The target is the UPF0102 protein HMPREF9709_00868 from Tissierellia, or possibly one domain of it: MSNETKVTGRLGEEIASKFLKKHGYTILERNFTTNFAEADIIALYDDTIVIVEVKTRKNFEYTSASQSVNNIKQVKLKNLGLYYIDKWRLYDYNLRFDIIECYWQIKKINHIINAF

Its site spans strands, helices and loops, mixing hydrophobic side chains with charged ones. The starting design is a 78-residue minibinder: MREVVVRVPIDPGGPRSLFARAYLDDDSKVDAEDVVAEGDSARATFRVPDDKRIVLVRVYAEYPDGSAKSHIARVSGQ

All structures and binding changes here are computed, not measured. Each variant makes one replacement in the parent sequence, meaning the best binder so far.

Problem: What is the predicted binding consequence of D to E at position 31?

Solution: Essentially unaltered binding, so the parent sequence stays. Neither acid makes a lasting target contact from this spot on strand 3.

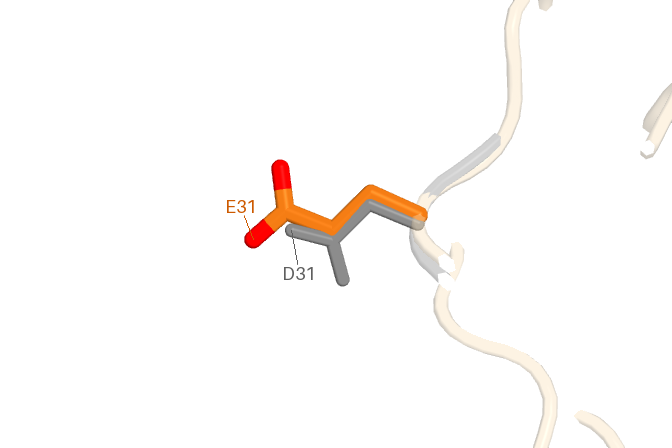
D to E at position 31, with the old side chain gray and the new orange; target residues, blue elsewhere, are too distant to draw. These views use one predicted model apiece and draw its polar contacts as dashes; the text counts only contacts that most of the models share.

Problem: Compared with the parent sequence, does M to P at position 1 improve binding?

Solution: Yes, predicted binding improves, and P1 is carried forward. Neither residue engages the target from this terminal loop, and binder I72 loses its packing against target L90, so the contacts do not explain the gain.

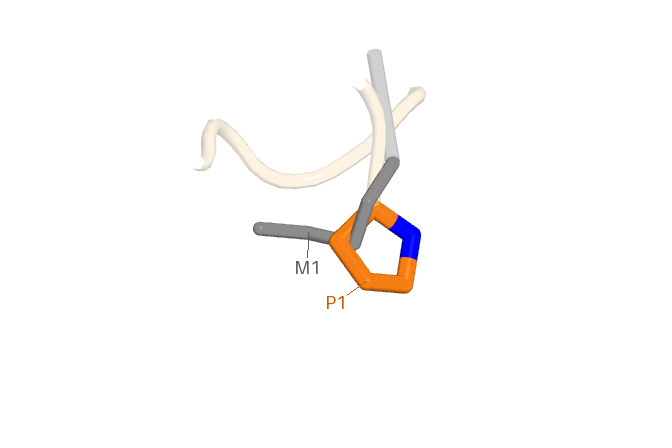
M to P at position 1, with no target residue nearby.

Problem: How does binding shift, if at all, with F to T at position 19?

Solution: It shifts sharply upward in the prediction, and T19 is kept. On strand 2, F19 rests against target W88, whereas threonine makes no lasting contact. Perhaps the phenyl ring crowds a tryptophan that binder R58 and Y60 already cover.

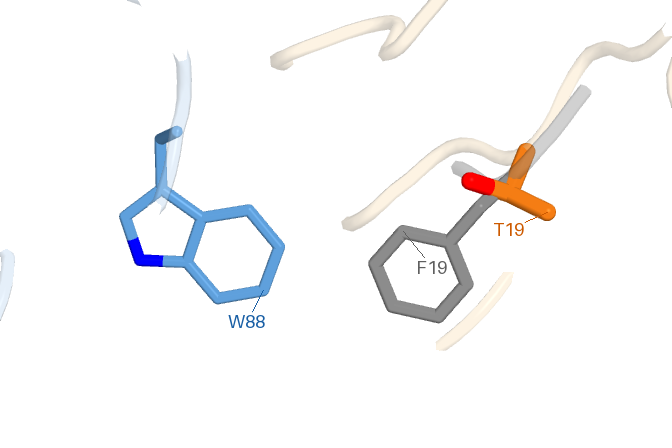
F to T at position 19, with target W88.

Problem: If the parent sequence acquires D to H at position 27, which way does binding move?

Solution: Far downward, by prediction, so D27 stays. This strand 3 aspartate hydrogen-bonds to target S17, forms salt bridges with K21 and R30, and lies against I27. With histidine, the binder cannot be placed reliably, plausibly because this basic patch needs a negative partner.

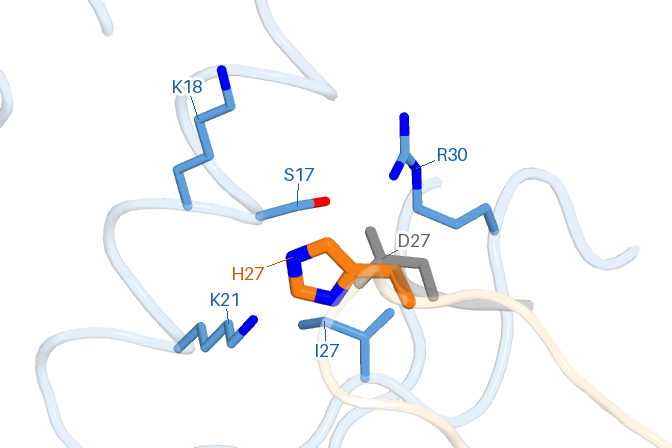
D to H at position 27, with target S17, K21, I27 and R30.

Problem: Is R to K at position 74 harmful or helpful to the complex?

Solution: Neither; it is predicted to be roughly neutral and is not kept. On strand 7, arginine's hydrogen bond to target T26 gives way to a glancing contact with D46, while binder I72 regains target L90.

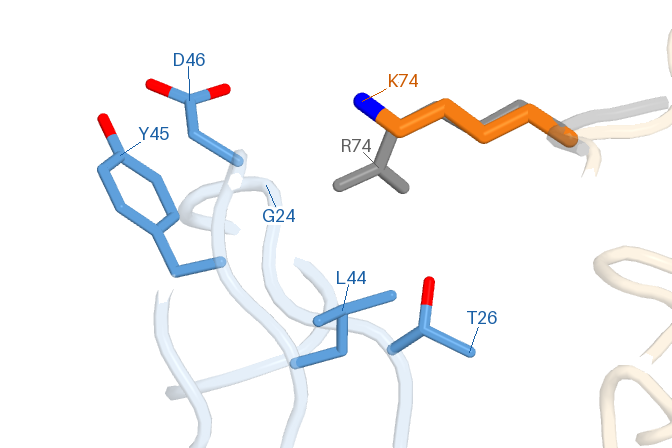
R to K at position 74, with target T26 and D46.

Problem: What does L to W at position 56 mean for binding?

Solution: Greatly reduced predicted binding, so it is dropped. On strand 6, leucine rests on target T26; tryptophan adds L28 and a hydrogen bond to the I27 backbone. But the binder shifts, apparently to fit the bulky ring. Its Y23, D25 and D27 lose contacts with target L28, K21 and S17, respectively, and although its I72 gains contacts, its D11 nears the like-charged target D92.

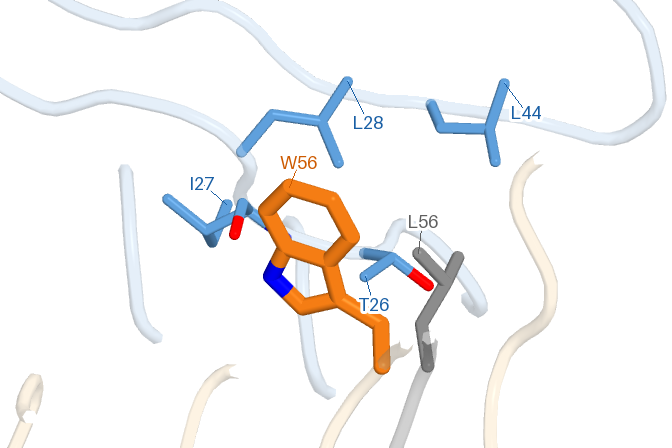
L to W at position 56, with target T26, I27 and L28.

Problem: Does A to S at position 68 improve on the parent sequence?

Solution: No, predicted binding declines, and A68 stays. This strand 7 alanine only grazes target R89, while serine hydrogen-bonds to it. The new bond may not repay the cost of stripping water from both polar groups.

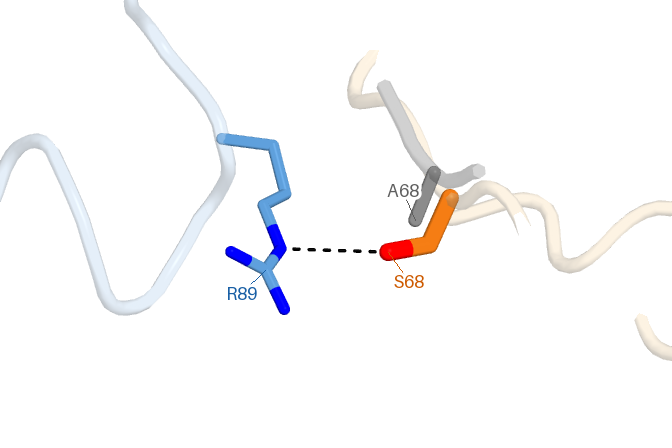
A to S at position 68, with target R89.

Problem: How, if at all, does Y to K at position 60 shift binding?

Solution: Predicted binding shifts steeply downward, so Y60 stays. The strand 6 tyrosine lies against target W88 and R89; with lysine, no dependable arrangement emerges. Losing the ring and bringing a positive charge near R89 may both contribute.

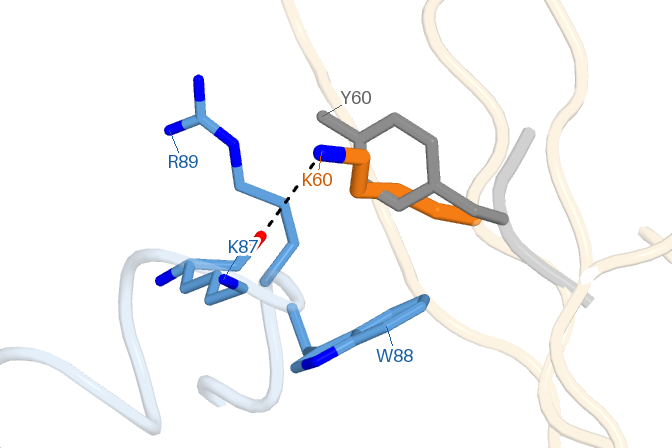
Y to K at position 60, with target K87, W88 and R89.

Problem: Suppose the parent sequence acquires L to G at position 56. Where does binding go?

Solution: Upward, the prediction says, and G56 is carried forward. Contact with target T26 disappears, but binder D27 now packs against target R30, and binder I72 trades packing on target Y93 for L28 and L90. Given the tryptophan result, less bulk here seems to let other residues settle closer.

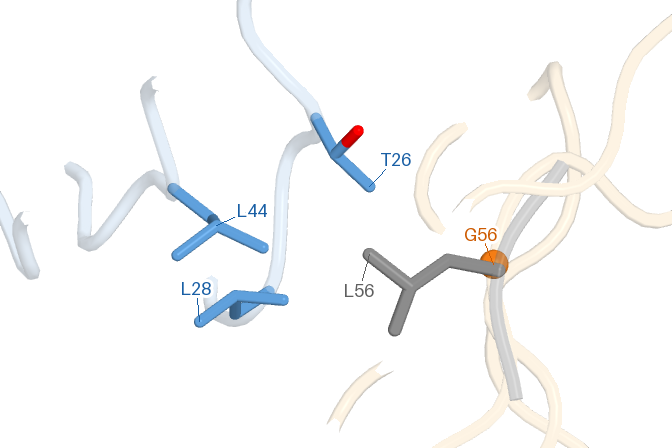
L to G at position 56, with target T26, L28 and L44.

Problem: Does I to G at position 72 help or harm the complex?

Solution: It is predicted to be very harmful, so I72 stays. From strand 7, isoleucine nestles among target L28, L44 and L90 while its backbone hydrogen-bonds to Y93. Glycine leaves the binder's placement uncertain, probably because nothing fills this hydrophobic patch.

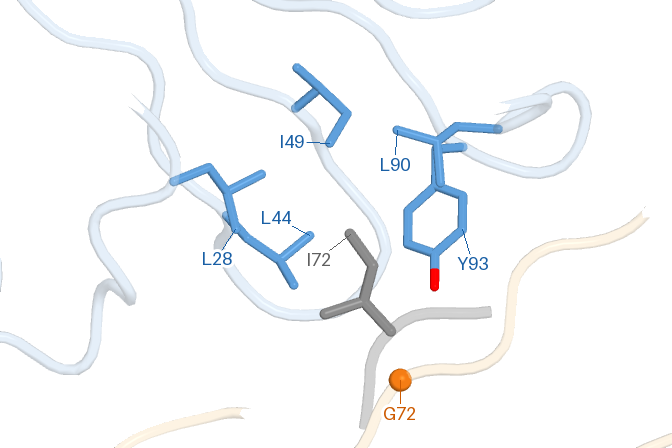
I to G at position 72, with target L28, L44, L90 and Y93.

Problem: What is the binding consequence of R to G at position 58?

Solution: Reduced predicted binding, and R58 stays. The strand 6 arginine lies against target W88, which glycine cannot reach. A new salt bridge from binder R21 to target E29 apparently fails to compensate.

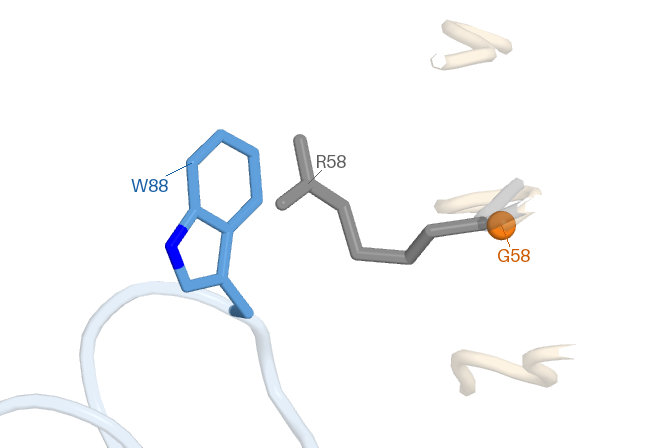
R to G at position 58, with target W88.

Problem: Against the parent sequence, does R to V at position 58 improve binding?

Solution: No, predicted binding declines greatly, and R58 again stays. Valine only brushes target W88, although binder R21 now meets that ring and binder I72 packs against target Y93. Arginine's long, cationic side chain may suit the aromatic surface, but the contacts leave valine's larger penalty than glycine's unexplained.

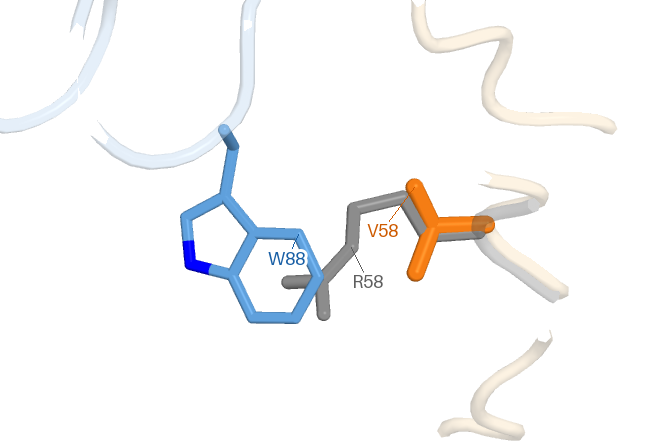
R to V at position 58, with target W88.

Problem: Does binding shift with D to A at position 25?

Solution: Not appreciably in the prediction, so D25 stays. Both residues hydrogen-bond to target K21 through the backbone of this loop, which probably makes the side chain dispensable. Binder K69 also gains packing against target D92.

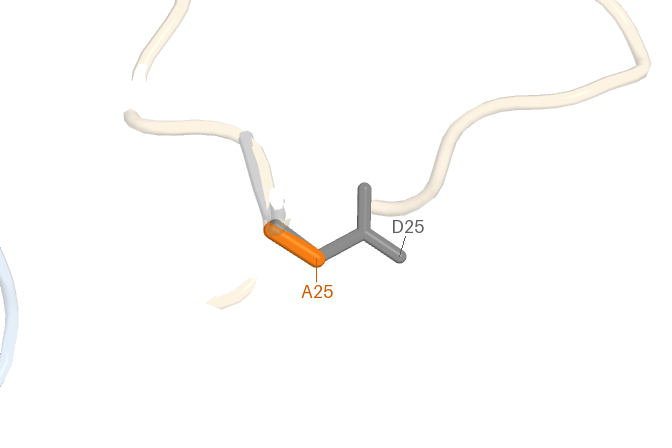
D to A at position 25, with no target residue close enough to draw.

Problem: If the parent sequence takes on I to L at position 72, where does binding move?

Solution: Probably nowhere; the prediction is about flat, and I72 stays. Leucine keeps the contacts with target L28, L44 and L90 and the backbone hydrogen bond to Y93, and adds packing against Y93. Either aliphatic shape seems to serve.

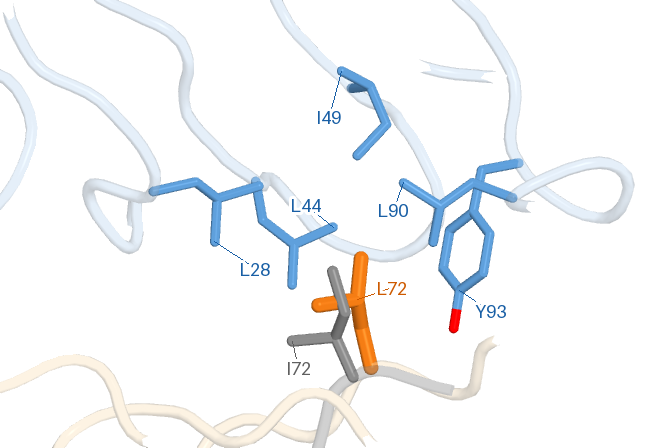
I to L at position 72, with target L28, L44, L90 and Y93.

Problem: Is V to L at position 55 helpful or harmful?

Solution: Roughly neutral for predicted binding, so V55 stays. On strand 6, valine skims target T26, whereas leucine leans on K21, and binder R74 settles against target G24. The extra packing brings no evident benefit.

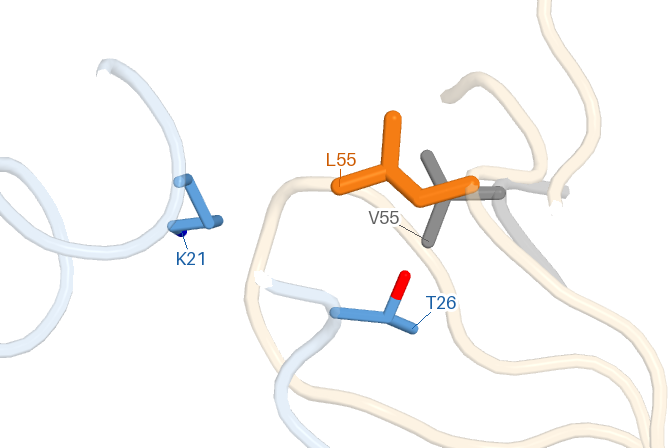
V to L at position 55, with target K21 and T26.

Problem: What does S to I at position 70 do to binding?

Solution: Predicted binding is much reduced, so S70 stays. This strand 7 serine hydrogen-bonds to the backbone of target W88, pairs backbone to backbone with R89 and touches L90. Isoleucine yields no trustworthy placement; it lacks the hydroxyl and is probably too bulky for so close an approach.

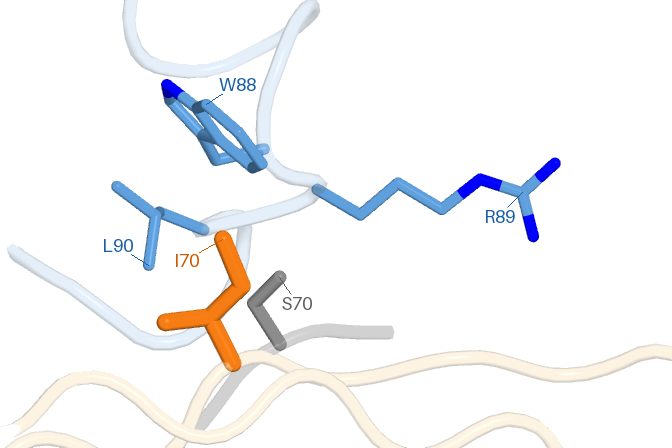
S to I at position 70, with target W88, R89 and L90.

Problem: Is binding better than the parent sequence's with D to A at position 27?

Solution: No, predicted binding falls steeply, and D27 stays. Alanine loses the hydrogen bond to target S17 and the salt bridges with K21 and R30, keeping only faint contact with I27 and R30. As with histidine, the missing carboxylate is the likely cause.

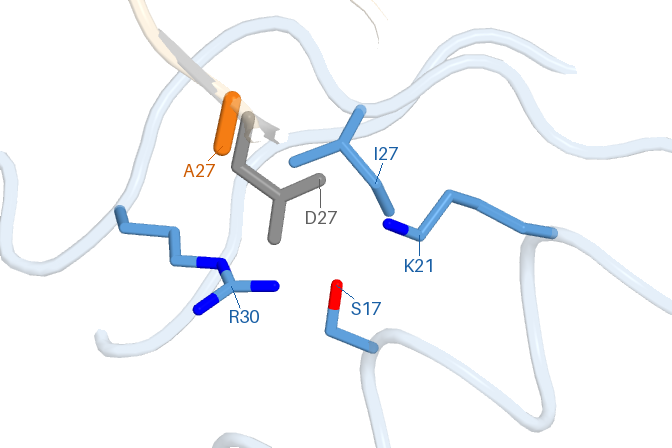
D to A at position 27, with target S17, K21, I27 and R30.

Problem: What shift in binding, if any, follows R to M at position 74?

Solution: A downward one is predicted, so R74 stays. Arginine now only skirts target G24 and T26, as does methionine, which also brushes L44. These contacts explain little, though lysine's earlier tolerance suggests that positive charge helps.

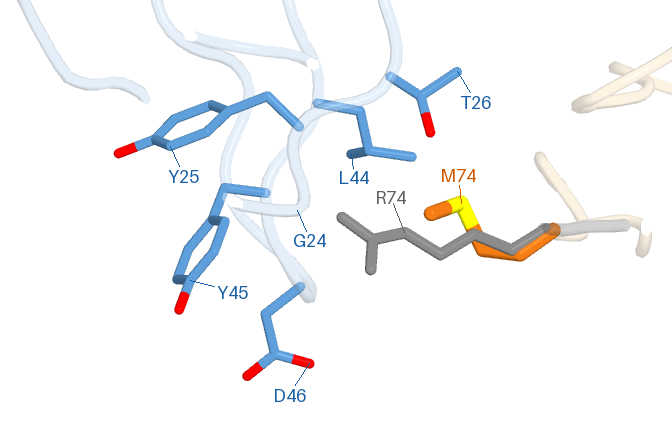
R to M at position 74, with target G24, T26, L44 and D46.

Problem: Should the parent sequence acquire I to H at position 72, which way does binding go?

Solution: Downward, as modelled, and I72 stays. Histidine keeps target L28, L44 and the backbone bond to Y93, and packs against Y93, but loses L90. Binder R74 gains a hydrogen bond to target T26. A polar ring probably suits the leucine patch less well than an aliphatic chain.

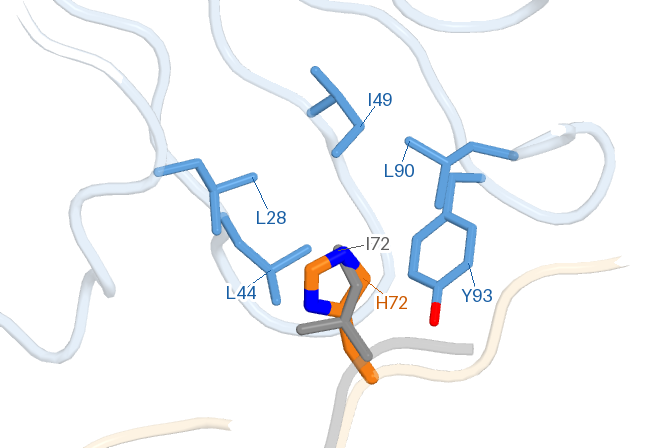
I to H at position 72, with target L28, L44, L90 and Y93.

The best design carries M to P at position 1, F to T at position 19 and L to G at position 56. It has a confidently modelled interface and is predicted to bind far better than the start: PREVVVRVPIDPGGPRSLTARAYLDDDSKVDAEDVVAEGDSARATFRVPDDKRIVGVRVYAEYPDGSAKSHIARVSGQ

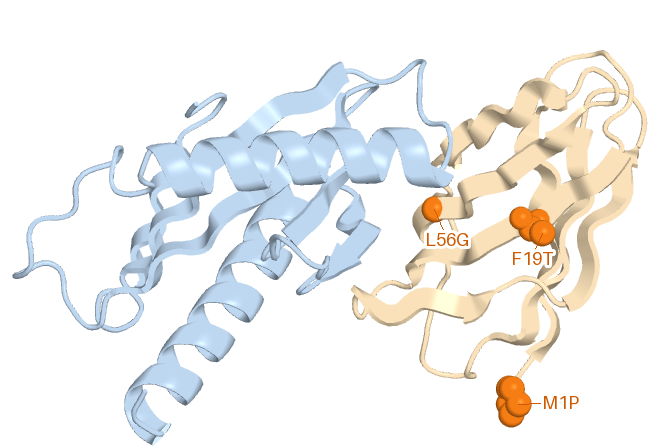
The final complex, with the target pale blue, the binder pale orange and the changed side chains as orange spheres.

The predictions favor a binder that meets three parts of this target. The patch of target S17, K21 and R30 wants a carboxylate, supplied by binder D27. Target L28, L44 and L90 want an aliphatic side chain at binder position 72, either isoleucine or leucine. Around target W88 and R89, the favored binder residues are a long cationic R58, an aromatic Y60 and a small hydrogen-bonding S70, with alanine preferred to serine at position 68.

Beside these anchors, the predictions favor threonine at binder position 19, glycine at 56, a positive charge at 74 and, for no evident structural reason, proline at 1. They argue against stripping the anchors' side chains or placing large aromatic rings at 19 or 56, where more contact with the target comes with weaker predicted binding.